Reshaping a nanobody against an archaeal nucleotidyltransferase domain

The target is a nucleotidyltransferase domain-containing protein from Methanomicrobiales, and the sequence used may be just one domain of it. The site in question combines a helix near the N-terminus with a neighbouring stretch of beta strand.

Target sequence: MDLLTPHSLSPAEKDVILHKITCYFFKKNEIIAGVLFGSFAEGTFRDIDIGLVLDNSFNPPRYYEQRLERELSNLIHFPLDIRVLNTAPLRFVYQVLKKQKVIFCSNQNAFSSFESRILREYLDYSYYLNRYRRELVGII

Starting nanobody: QVQLVESGGGLVQAEGSLRLSCLVSGDEFRIAVLGWYRQAPGKQREFVARILPAGTTDYADSVRGRFTISKDNSKKTLYLQMGSLQPEDTAVYYCRLVGDDDYWGQGTQVTVSS

Predicted structure:
């Protein structure tokens, strides 16, 4: 396994990988949605980047992401970077949701509520940050 | 066990439109990765469009903005709306279902005259 060398797959090969990922996550009751981001969706890639939205009532155990990465990597034979979005930094989550490709969604209402909350929080954060930056520019 | 039947191909003038349909038998439709591929004479089969179980779509650059993939889970039918057709779009179009196994339809001919 050479993490420094990008991988290249045909569209037909990517479809098989995407189905295997979908089936794996579909069996996990705690997972509301899976979001593909990064270079796998667009071209050559080093790993497959996936954001997960979990049910709010689920408390992921320690090393949850690493366990999923290992299990799924054994099925598809490519390295993955799996990130739980519920507790990730706000700016990162916003960027993932803005240009993401949703590969799996088991609860559209819960996912839409998550998206709306992140957008609202990001707009609030962006408003306060811009006001703070204006005040700094006035000093400098 | 899974069967895919394409329809809607035919002869159309340049700048015209066609809608392809693919009727799918079997239980895997909702969770499958579904797509359209095409093969022009003397060329290799190439990707046209895909639709993921969540409804997210992706297109080859050559058709982006002109073609629209969609599906109807209740009818187990995959669609390809083709607009602004050009002679270069002439090909046999295949629907594909990627589930537990990989399934292809028999293909439908699309011919675009200049």
């Amino acid at each position: 396994m050479d993490l420094l060398t990008p991988h290249s797959l045909s569209p037909a090969e990517k479809d098989v990988i995407l189905h295997k990922i979908t089936c794996y996550f579909f069996k996990k009751n705690e997972i509301i949605a899976g979001v593909l981001f990064g270079s796998f969706a667009e071209g050559t890639f080093r790993d497959i980047d996936i954001g997960l939205v979990l049910d709010n009532s689920f408390n992921p155990p320690r090393y949850y992401e690493q366990r999923l990465e290992r299990e799924l990597s054994n099925l598809i034979h490519f390295p993955l970077d799996i990130r739980v979005l519920n507790t990730a930094p706000l700016r990162f989550v916003y960027q993932v949701l803005k240009k993401q490709k949703v590969i799996f969604c088991s609860n559209q209402n819960a996912f839409s509520s998550f998206e709306s909350r992140i957008l609202r929080e990001y707009l609030d954060y962006s408003y306060y940050l811009n006001r703070y930056r204006r005040e700094l520019v006035g000093i400098i | 066990q899974v069967q895919l039947v394409e329809s809607g191909g035919g002869l159309v003038q340049a700048e015209g439109s066609l809608r392809l349909s693919c009727l799918v038998s079997g239980d895997e439709f909702r969770i499958a990765v579904l797509g359209w591929y095409r093969q022009a004479p003397g060329k290799q089969r190439e990707f046209v469009a895909r639709i993921l179980p969540a409804g997210t779509t992706d297109y080859a650059d050559s058709v982006r903005g002109r073609f629209t993939i969609s599906k109807d889970n209740s009818k187990k039918t995959l669609y390809l709306q083709m607009g602004s057709l050009q002679p270069e779009d002439t090909a046999v179009y295949y629907c594909r279902l990627v589930g537990d196994d990989d399934y292809w339809g028999q293909g439908t001919q699309v011919t675009v005259s200049s």

All structures and binding changes described here are computed predictions, not observations. Residues are numbered sequentially along each chain, with no antibody numbering scheme.

In the starting model, the nanobody's Y37, R50 and R96 converge on the target's D15 and hydrogen bond to the target backbone at P11 and A12. Binder residues from CDR1 and CDR3 meet the target's H19, while CDR2 lies along the strand from K101 to F104. Each mutant is built on the current lead, the best design so far, and compared with it. Changes always refer to the nanobody.

What does D58E+G99H do to the starting design? It comes out far behind in the prediction. In CDR2, D58 forms a salt bridge with the target's K101, and in CDR3 the backbone of G99 hydrogen bonds to the target's H19. The mutant has no reliable docked structure. Glutamate keeps the charge but lengthens the reach, and histidine replaces a flexible glycine with a bulky ring, so either could be responsible.

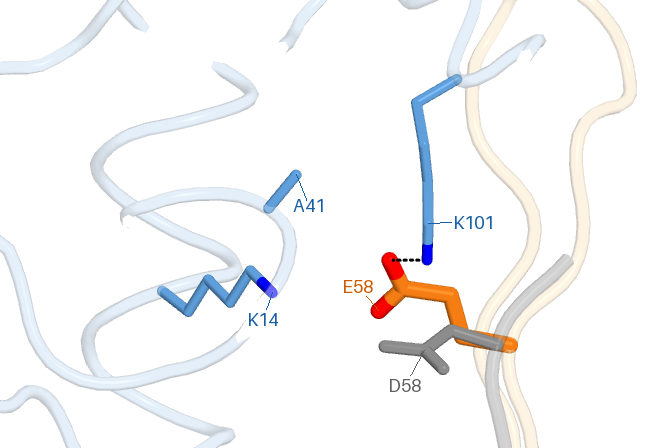
D58E beside target residues K14, A41 and K101, with the old side chain in gray, the new one in orange and the target's residues in blue. Each close-up shows one of several predicted models, with close polar atoms joined by dashes; the text goes by what most predictions agree on, which may be fewer bonds.

How about V98A, in CDR3? This mutant outperforms the start in silico. Valine rests against the target's D15, V16 and H19, whereas alanine touches only D15, and the backbone hydrogen bonds from binder positions 98 and 99 to H19 drop out. Meanwhile, the framework's Y37 gains contact with the target's P11. A smaller side chain may let the helix settle more comfortably against the framework. V98A is carried forward.

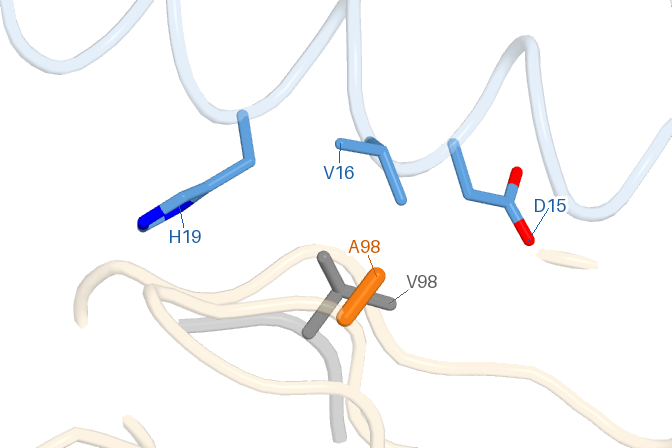
V98A with the target's D15, V16 and H19.

Next, what happens with R96I+G99M? The pair is predicted to be highly deleterious. R96, at the base of CDR3, forms a salt bridge with the target's D15, lies against A12 and hydrogen bonds to its backbone, while G99 only grazes H19. No dependable pose emerges for the mutant. Isoleucine cannot supply arginine's polar bonds, a plausible cause, although methionine may contribute.

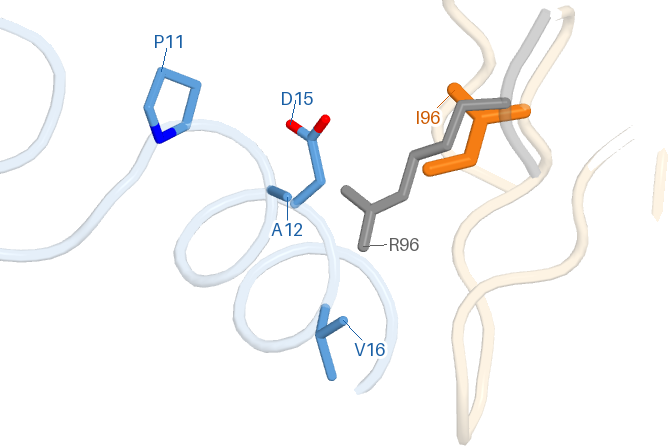
R96I with the target's P11, A12, D15 and V16.

How does A54W fare in CDR2? It is predicted to be neutral. Alanine touches the target's V102 and F104, while tryptophan reaches T22, F26, F104 and C105 and hydrogen bonds to the C105 backbone. The binder's Y37 also gains a hydrogen bond to the P11 backbone, but its R50 and P53 lose packing against D15 and T22, respectively. Gains and losses may cancel, and the current lead stays.

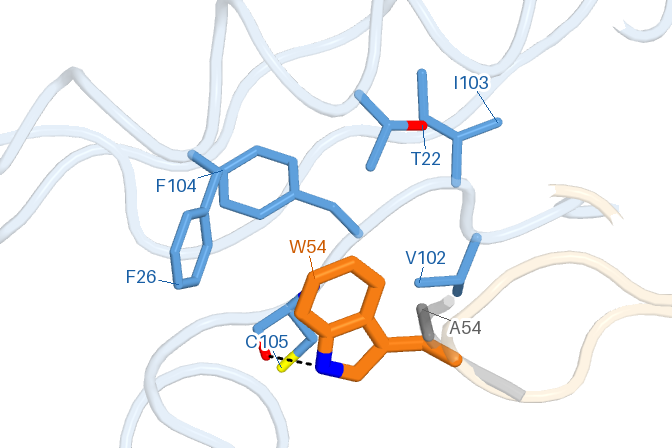
A54W among the target's T22, F26, V102, I103, F104 and C105.

And T56D+D58W, both in CDR2? Together they come out ahead in the prediction. D56 keeps threonine's contact with the target's K101 and its hydrogen bond to the V102 backbone, and adds packing on V102. W58 gives up the salt bridge to K101 but spreads across the target's L18, L36, F40, A41 and K101. Covering this largely nonpolar patch is a likely benefit, and D56 keeps a negative charge near the lysine, though their shares cannot be separated. Both join V98A in the current lead.

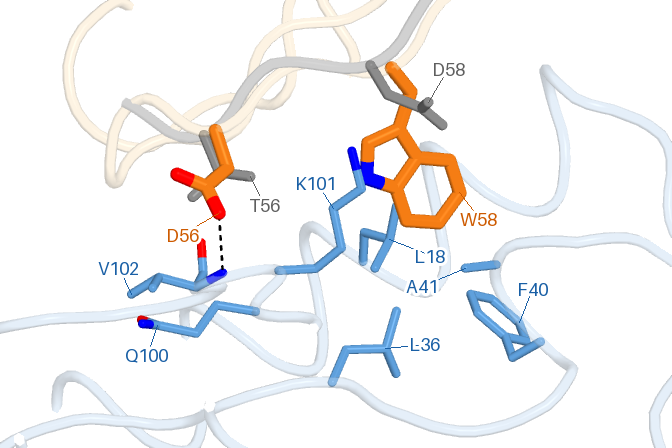
T56D and D58W with the target's L18, L36, F40, A41, Q100, K101 and V102.

What is the effect of A54I+G99T? The mutant underperforms in silico. Isoleucine keeps alanine's contact with the target's V102 and trades F104 for C105. Threonine presses on H19, which glycine hardly reaches, and the binder's Y37 gains a hydrogen bond to the P11 backbone. These contacts do not obviously explain the setback, though branched side chains might restrict either loop.

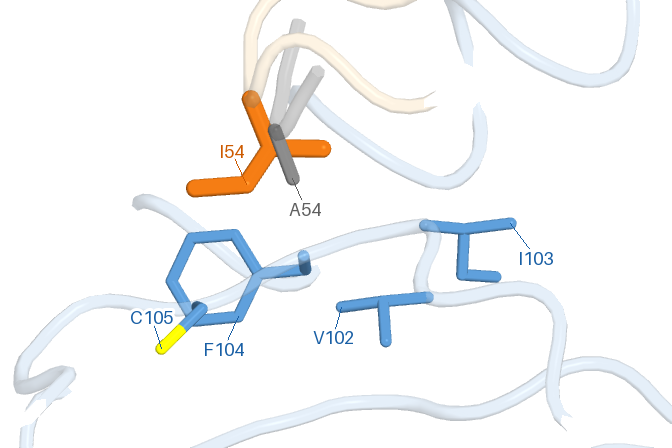
A54I with the target's V102, I103, F104 and C105.

Where does V33G+L52F land? It falls behind in the prediction. The binder's V33, in CDR1, sits on the target's D15, L18 and H19, and glycine leaves only a faint contact with I103. In CDR2, L52 touches L18, while phenylalanine also reaches K101 and I103. The nanobody docks differently, however, so these are more than local adjustments. Removing valine's support from the helix, adding a ring, or both may drive the shift.

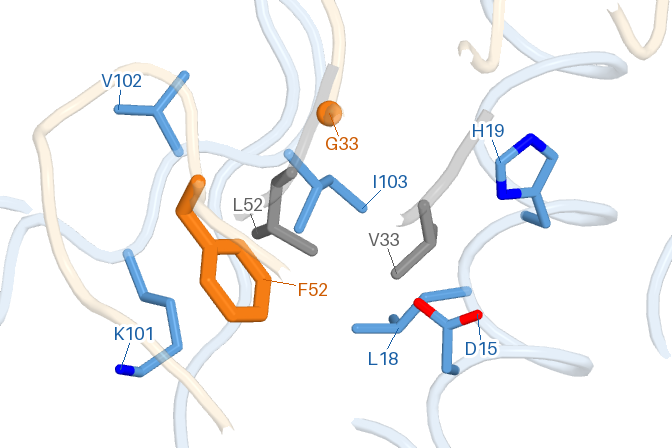
V33G and L52F with the target's D15, L18, H19, K101, V102 and I103.

What about R96H by itself? It is predicted to be very harmful. Histidine still touches the target's A12 and hydrogen bonds to D15, but the salt bridge and the bond to the A12 backbone are gone. As the only change, it suggests that a short, mostly neutral hydrogen-bonding group cannot stand in for arginine's reach and positive charge.

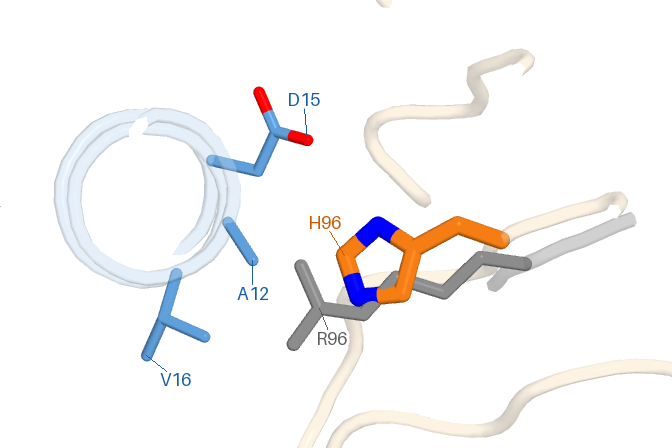
R96H with the target's A12, D15 and V16.

How does V33T+D56T compare? It underperforms the current lead in silico. Threonine at 33 is about the size of valine but more polar, and it keeps the target's D15 while losing L18 and H19. The restored T56 makes the same contacts with K101 and V102 as aspartate, without the charge, and the binder's A54 loses touch with V102. Thinner packing on the helix is a reasonable suspect, as is the lost charge.

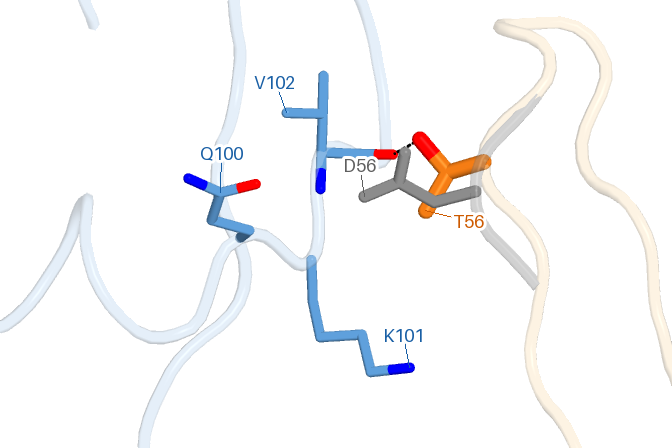
D56T with the target's Q100, K101 and V102.

What comes of W58Y+D102E? The prediction puts it far behind, and offers no trustworthy pose. Tyrosine is aromatic, but smaller and more polar than the tryptophan covering the target's L18, L36, F40, A41 and K101. The binder's D102, in CDR3, has no consistent contact with the target. That points toward position 58, although an indirect effect of glutamate on CDR3 remains possible.

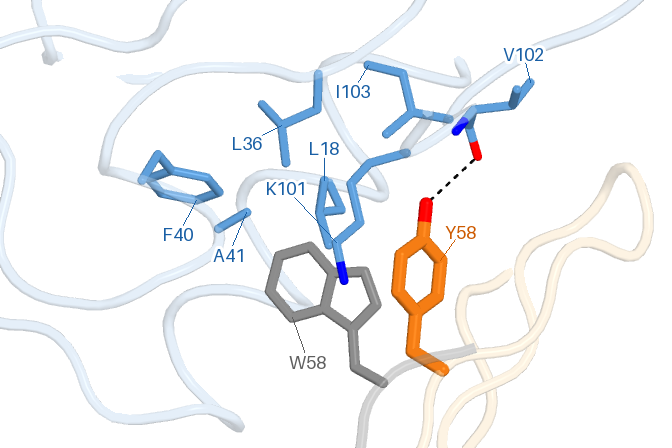
W58Y with the target's L18, L36, F40, A41, K101, V102 and I103.

What if CDR3 takes R96L+A98V? This combination is predicted to be strongly deleterious, and its placement on the target is uncertain. Leucine cannot reproduce arginine's bonds to the target's D15 and A12, while valine replaces the alanine touching D15 and undoes an earlier gain. Both may hurt, but valine was compatible with docking in the starting design, making the missing arginine the likelier main cause.

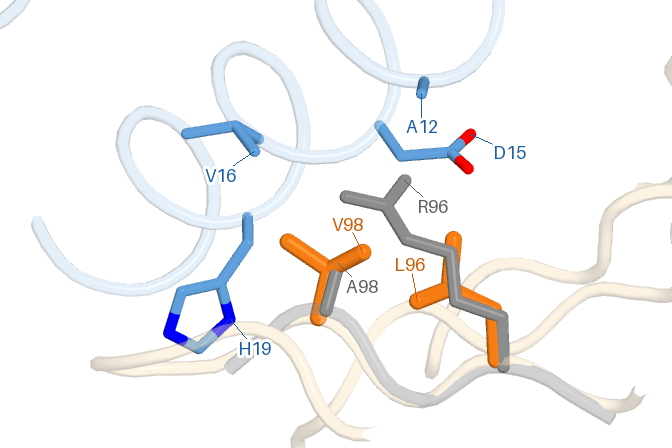
R96L and A98V, with the mutant laid onto the earlier design's pose, beside the target's D15, A12, V16 and H19.

How does W58E do alone? It badly underperforms in silico, leaving no convincing docked structure. Glutamate could in principle pair with the target's K101, but it cannot cover L18, L36, F40 and A41 as the indole ring does. It also adds an acid close to the binder's D56. Since aspartate here did dock in the starting design, side-chain length or that neighbouring charge may matter alongside the lost packing.

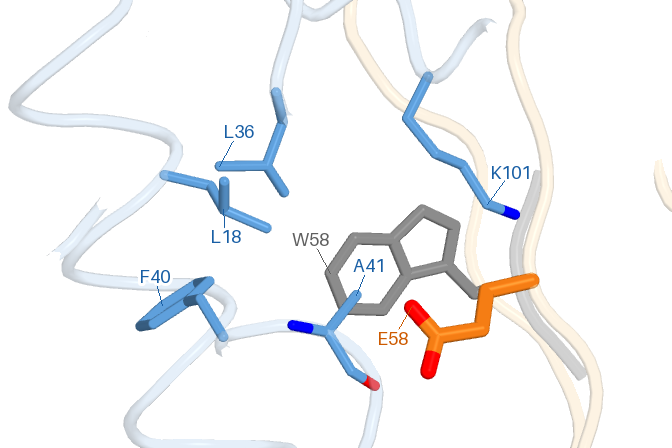
W58E with the target's L18, L36, F40, A41 and K101.

What does A54I+G99H bring? It comes out well behind in the prediction, by a large margin. The nanobody adopts a different pose: position 54 leaves the target's V102 and F104 for Y122 and L123, and position 99, formerly just brushing H19, makes a backbone hydrogen bond to R120. A54I stayed at the original site when paired with G99T, so histidine at 99 seems to fit this arrangement poorly.

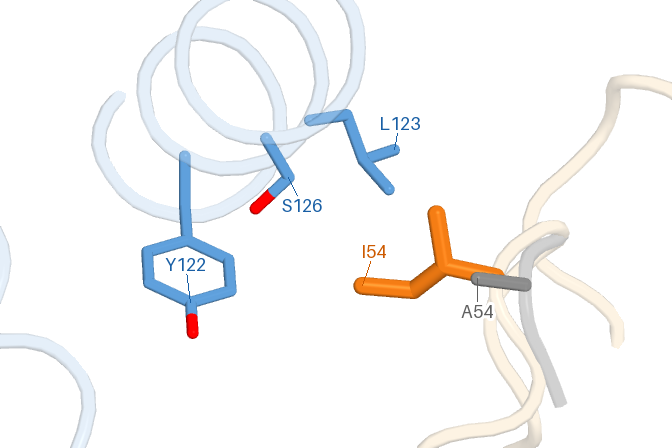
A54I, with the old binder laid onto the new pose, beside the target's Y122, L123 and S126.

And R96Y? This single change is predicted to be severely harmful, and the complex cannot be modelled with confidence. Tyrosine has length and a hydroxyl group, but its rigid, uncharged ring presumably cannot replace both the salt bridge to the target's D15 and the bond to the A12 backbone.

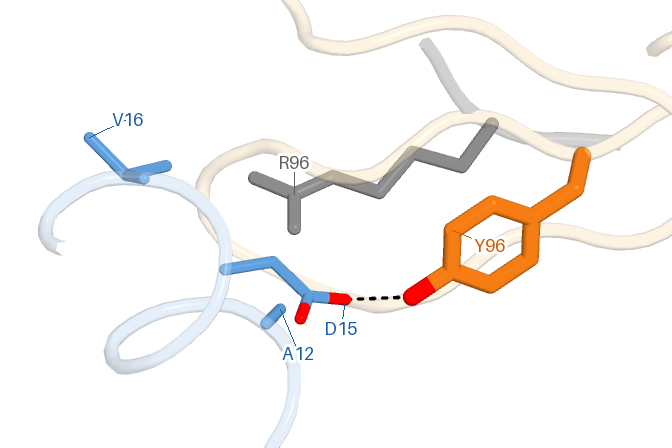
R96Y with the target's A12, D15 and V16.

What follows from I31T+D100K? The mutant trails far behind in the prediction, without a credible pose. In CDR1, I31 leans on the target's H19 and hydrogen bonds to it through the backbone, while the binder's D100, in CDR3, hardly meets H19. Threonine offers less nonpolar surface and lysine reverses a charge. Either might disturb the loops around H19, but the contacts do not say which.

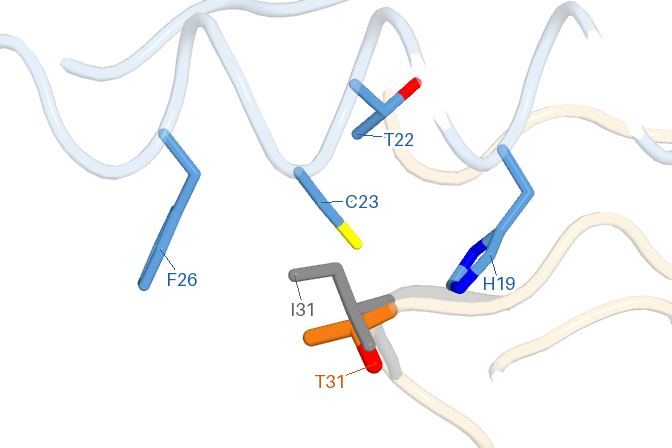
I31T, with the mutant laid onto the earlier design's pose, beside the target's H19, T22, C23 and F26.

How does A54W+D102P turn out? It is predicted to be beneficial. Where alanine touches the target's V102 and F104, tryptophan lies against T22, C23, F26 and F104, and its backbone hydrogen bonds with that of C105. The binder's D56 gains a backbone-to-backbone bond with the target's V102, and Y37 bonds to the P11 backbone, though R50 and D56 lose packing on D15 and K101, respectively.

Neither aspartate nor proline at binder position 102 makes steady contact with the target, but proline might stiffen CDR3. Because A54W alone was neutral on an earlier lead, the gain could come from proline, from the intervening CDR2 changes suiting tryptophan, or both. The pair is carried forward.

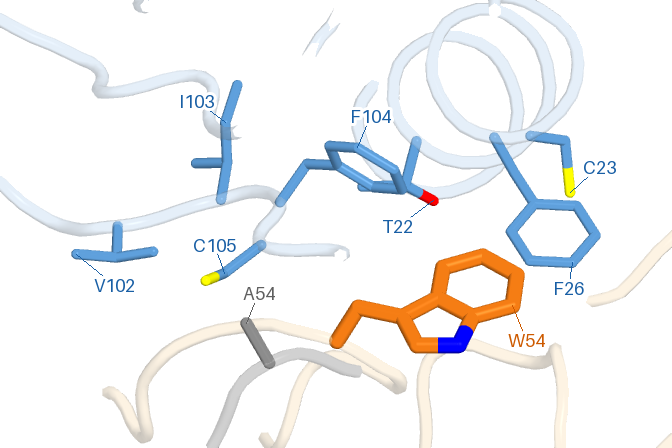
A54W with the target's T22, C23, F26, V102, I103, F104 and C105.

What does R50F+D56G do to CDR2? It heavily underperforms in silico and yields no secure pose. R50 forms a salt bridge with the target's D15, hydrogen bonds to the P11 backbone and touches L18, while D56 holds on to the target's V102. Phenylalanine cannot make arginine's polar bonds, and glycine may loosen the loop along the strand. Either could account for the result.

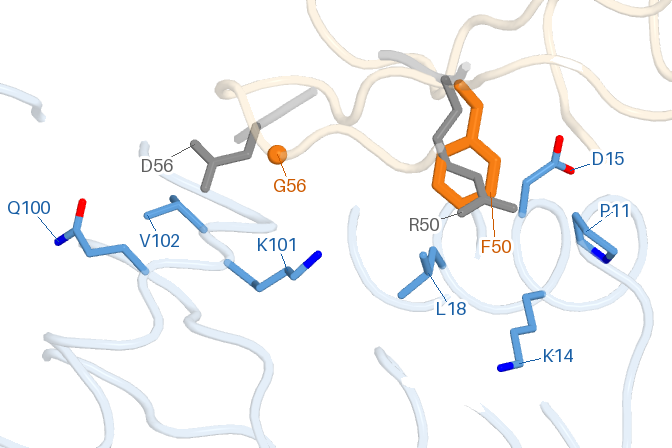
R50F and D56G with the target's P11, K14, D15, L18, Q100, K101 and V102.

The best design overall carries A54W+T56D+D58W+V98A+D102P. It comes out far ahead of the start in the prediction, with a confidently modelled interface.

Final nanobody: QVQLVESGGGLVQAEGSLRLSCLVSGDEFRIAVLGWYRQAPGKQREFVARILPWGDTWYADSVRGRFTISKDNSKKTLYLQMGSLQPEDTAVYYCRLAGDDPYWGQGTQVTVSS

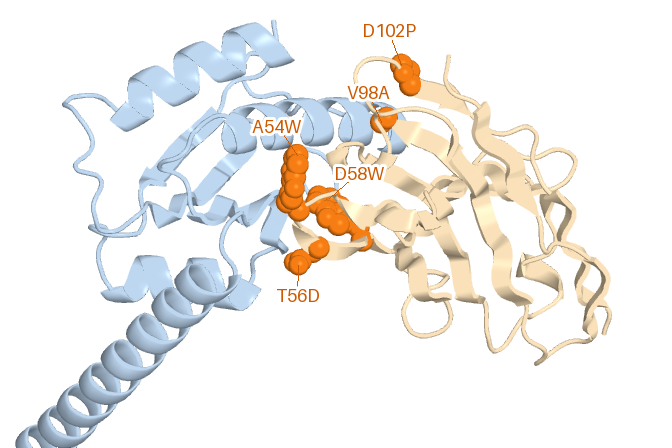
The final complex, with the target in pale blue, the binder in pale orange and the side chains that differ from the start as orange spheres.

So what does this target want? The predictions favor a polar grip on its D15 and the backbone at P11 and A12, supplied by the binder's R96, R50 and Y37. The evidence is clearest for arginine at 96, where histidine and tyrosine each bring a large predicted loss on their own. Along the target's helix, they favor keeping nonpolar I31 and V33, with a small alanine at 98 and glycine at 99.

On the strand side, the predictions favor tryptophan at binder position 58 over the target's L18, L36 and A41, and a hydrogen-bonding residue such as aspartate at 56 against the target's V102. Tryptophan at 54, facing F26 and F104, is favored in the company of these and the binder's P102. The things to avoid, by the same predictions, are replacing R96, putting glutamate at 58 and, more tentatively, adding bulk at 99 or thinning the packing at 33.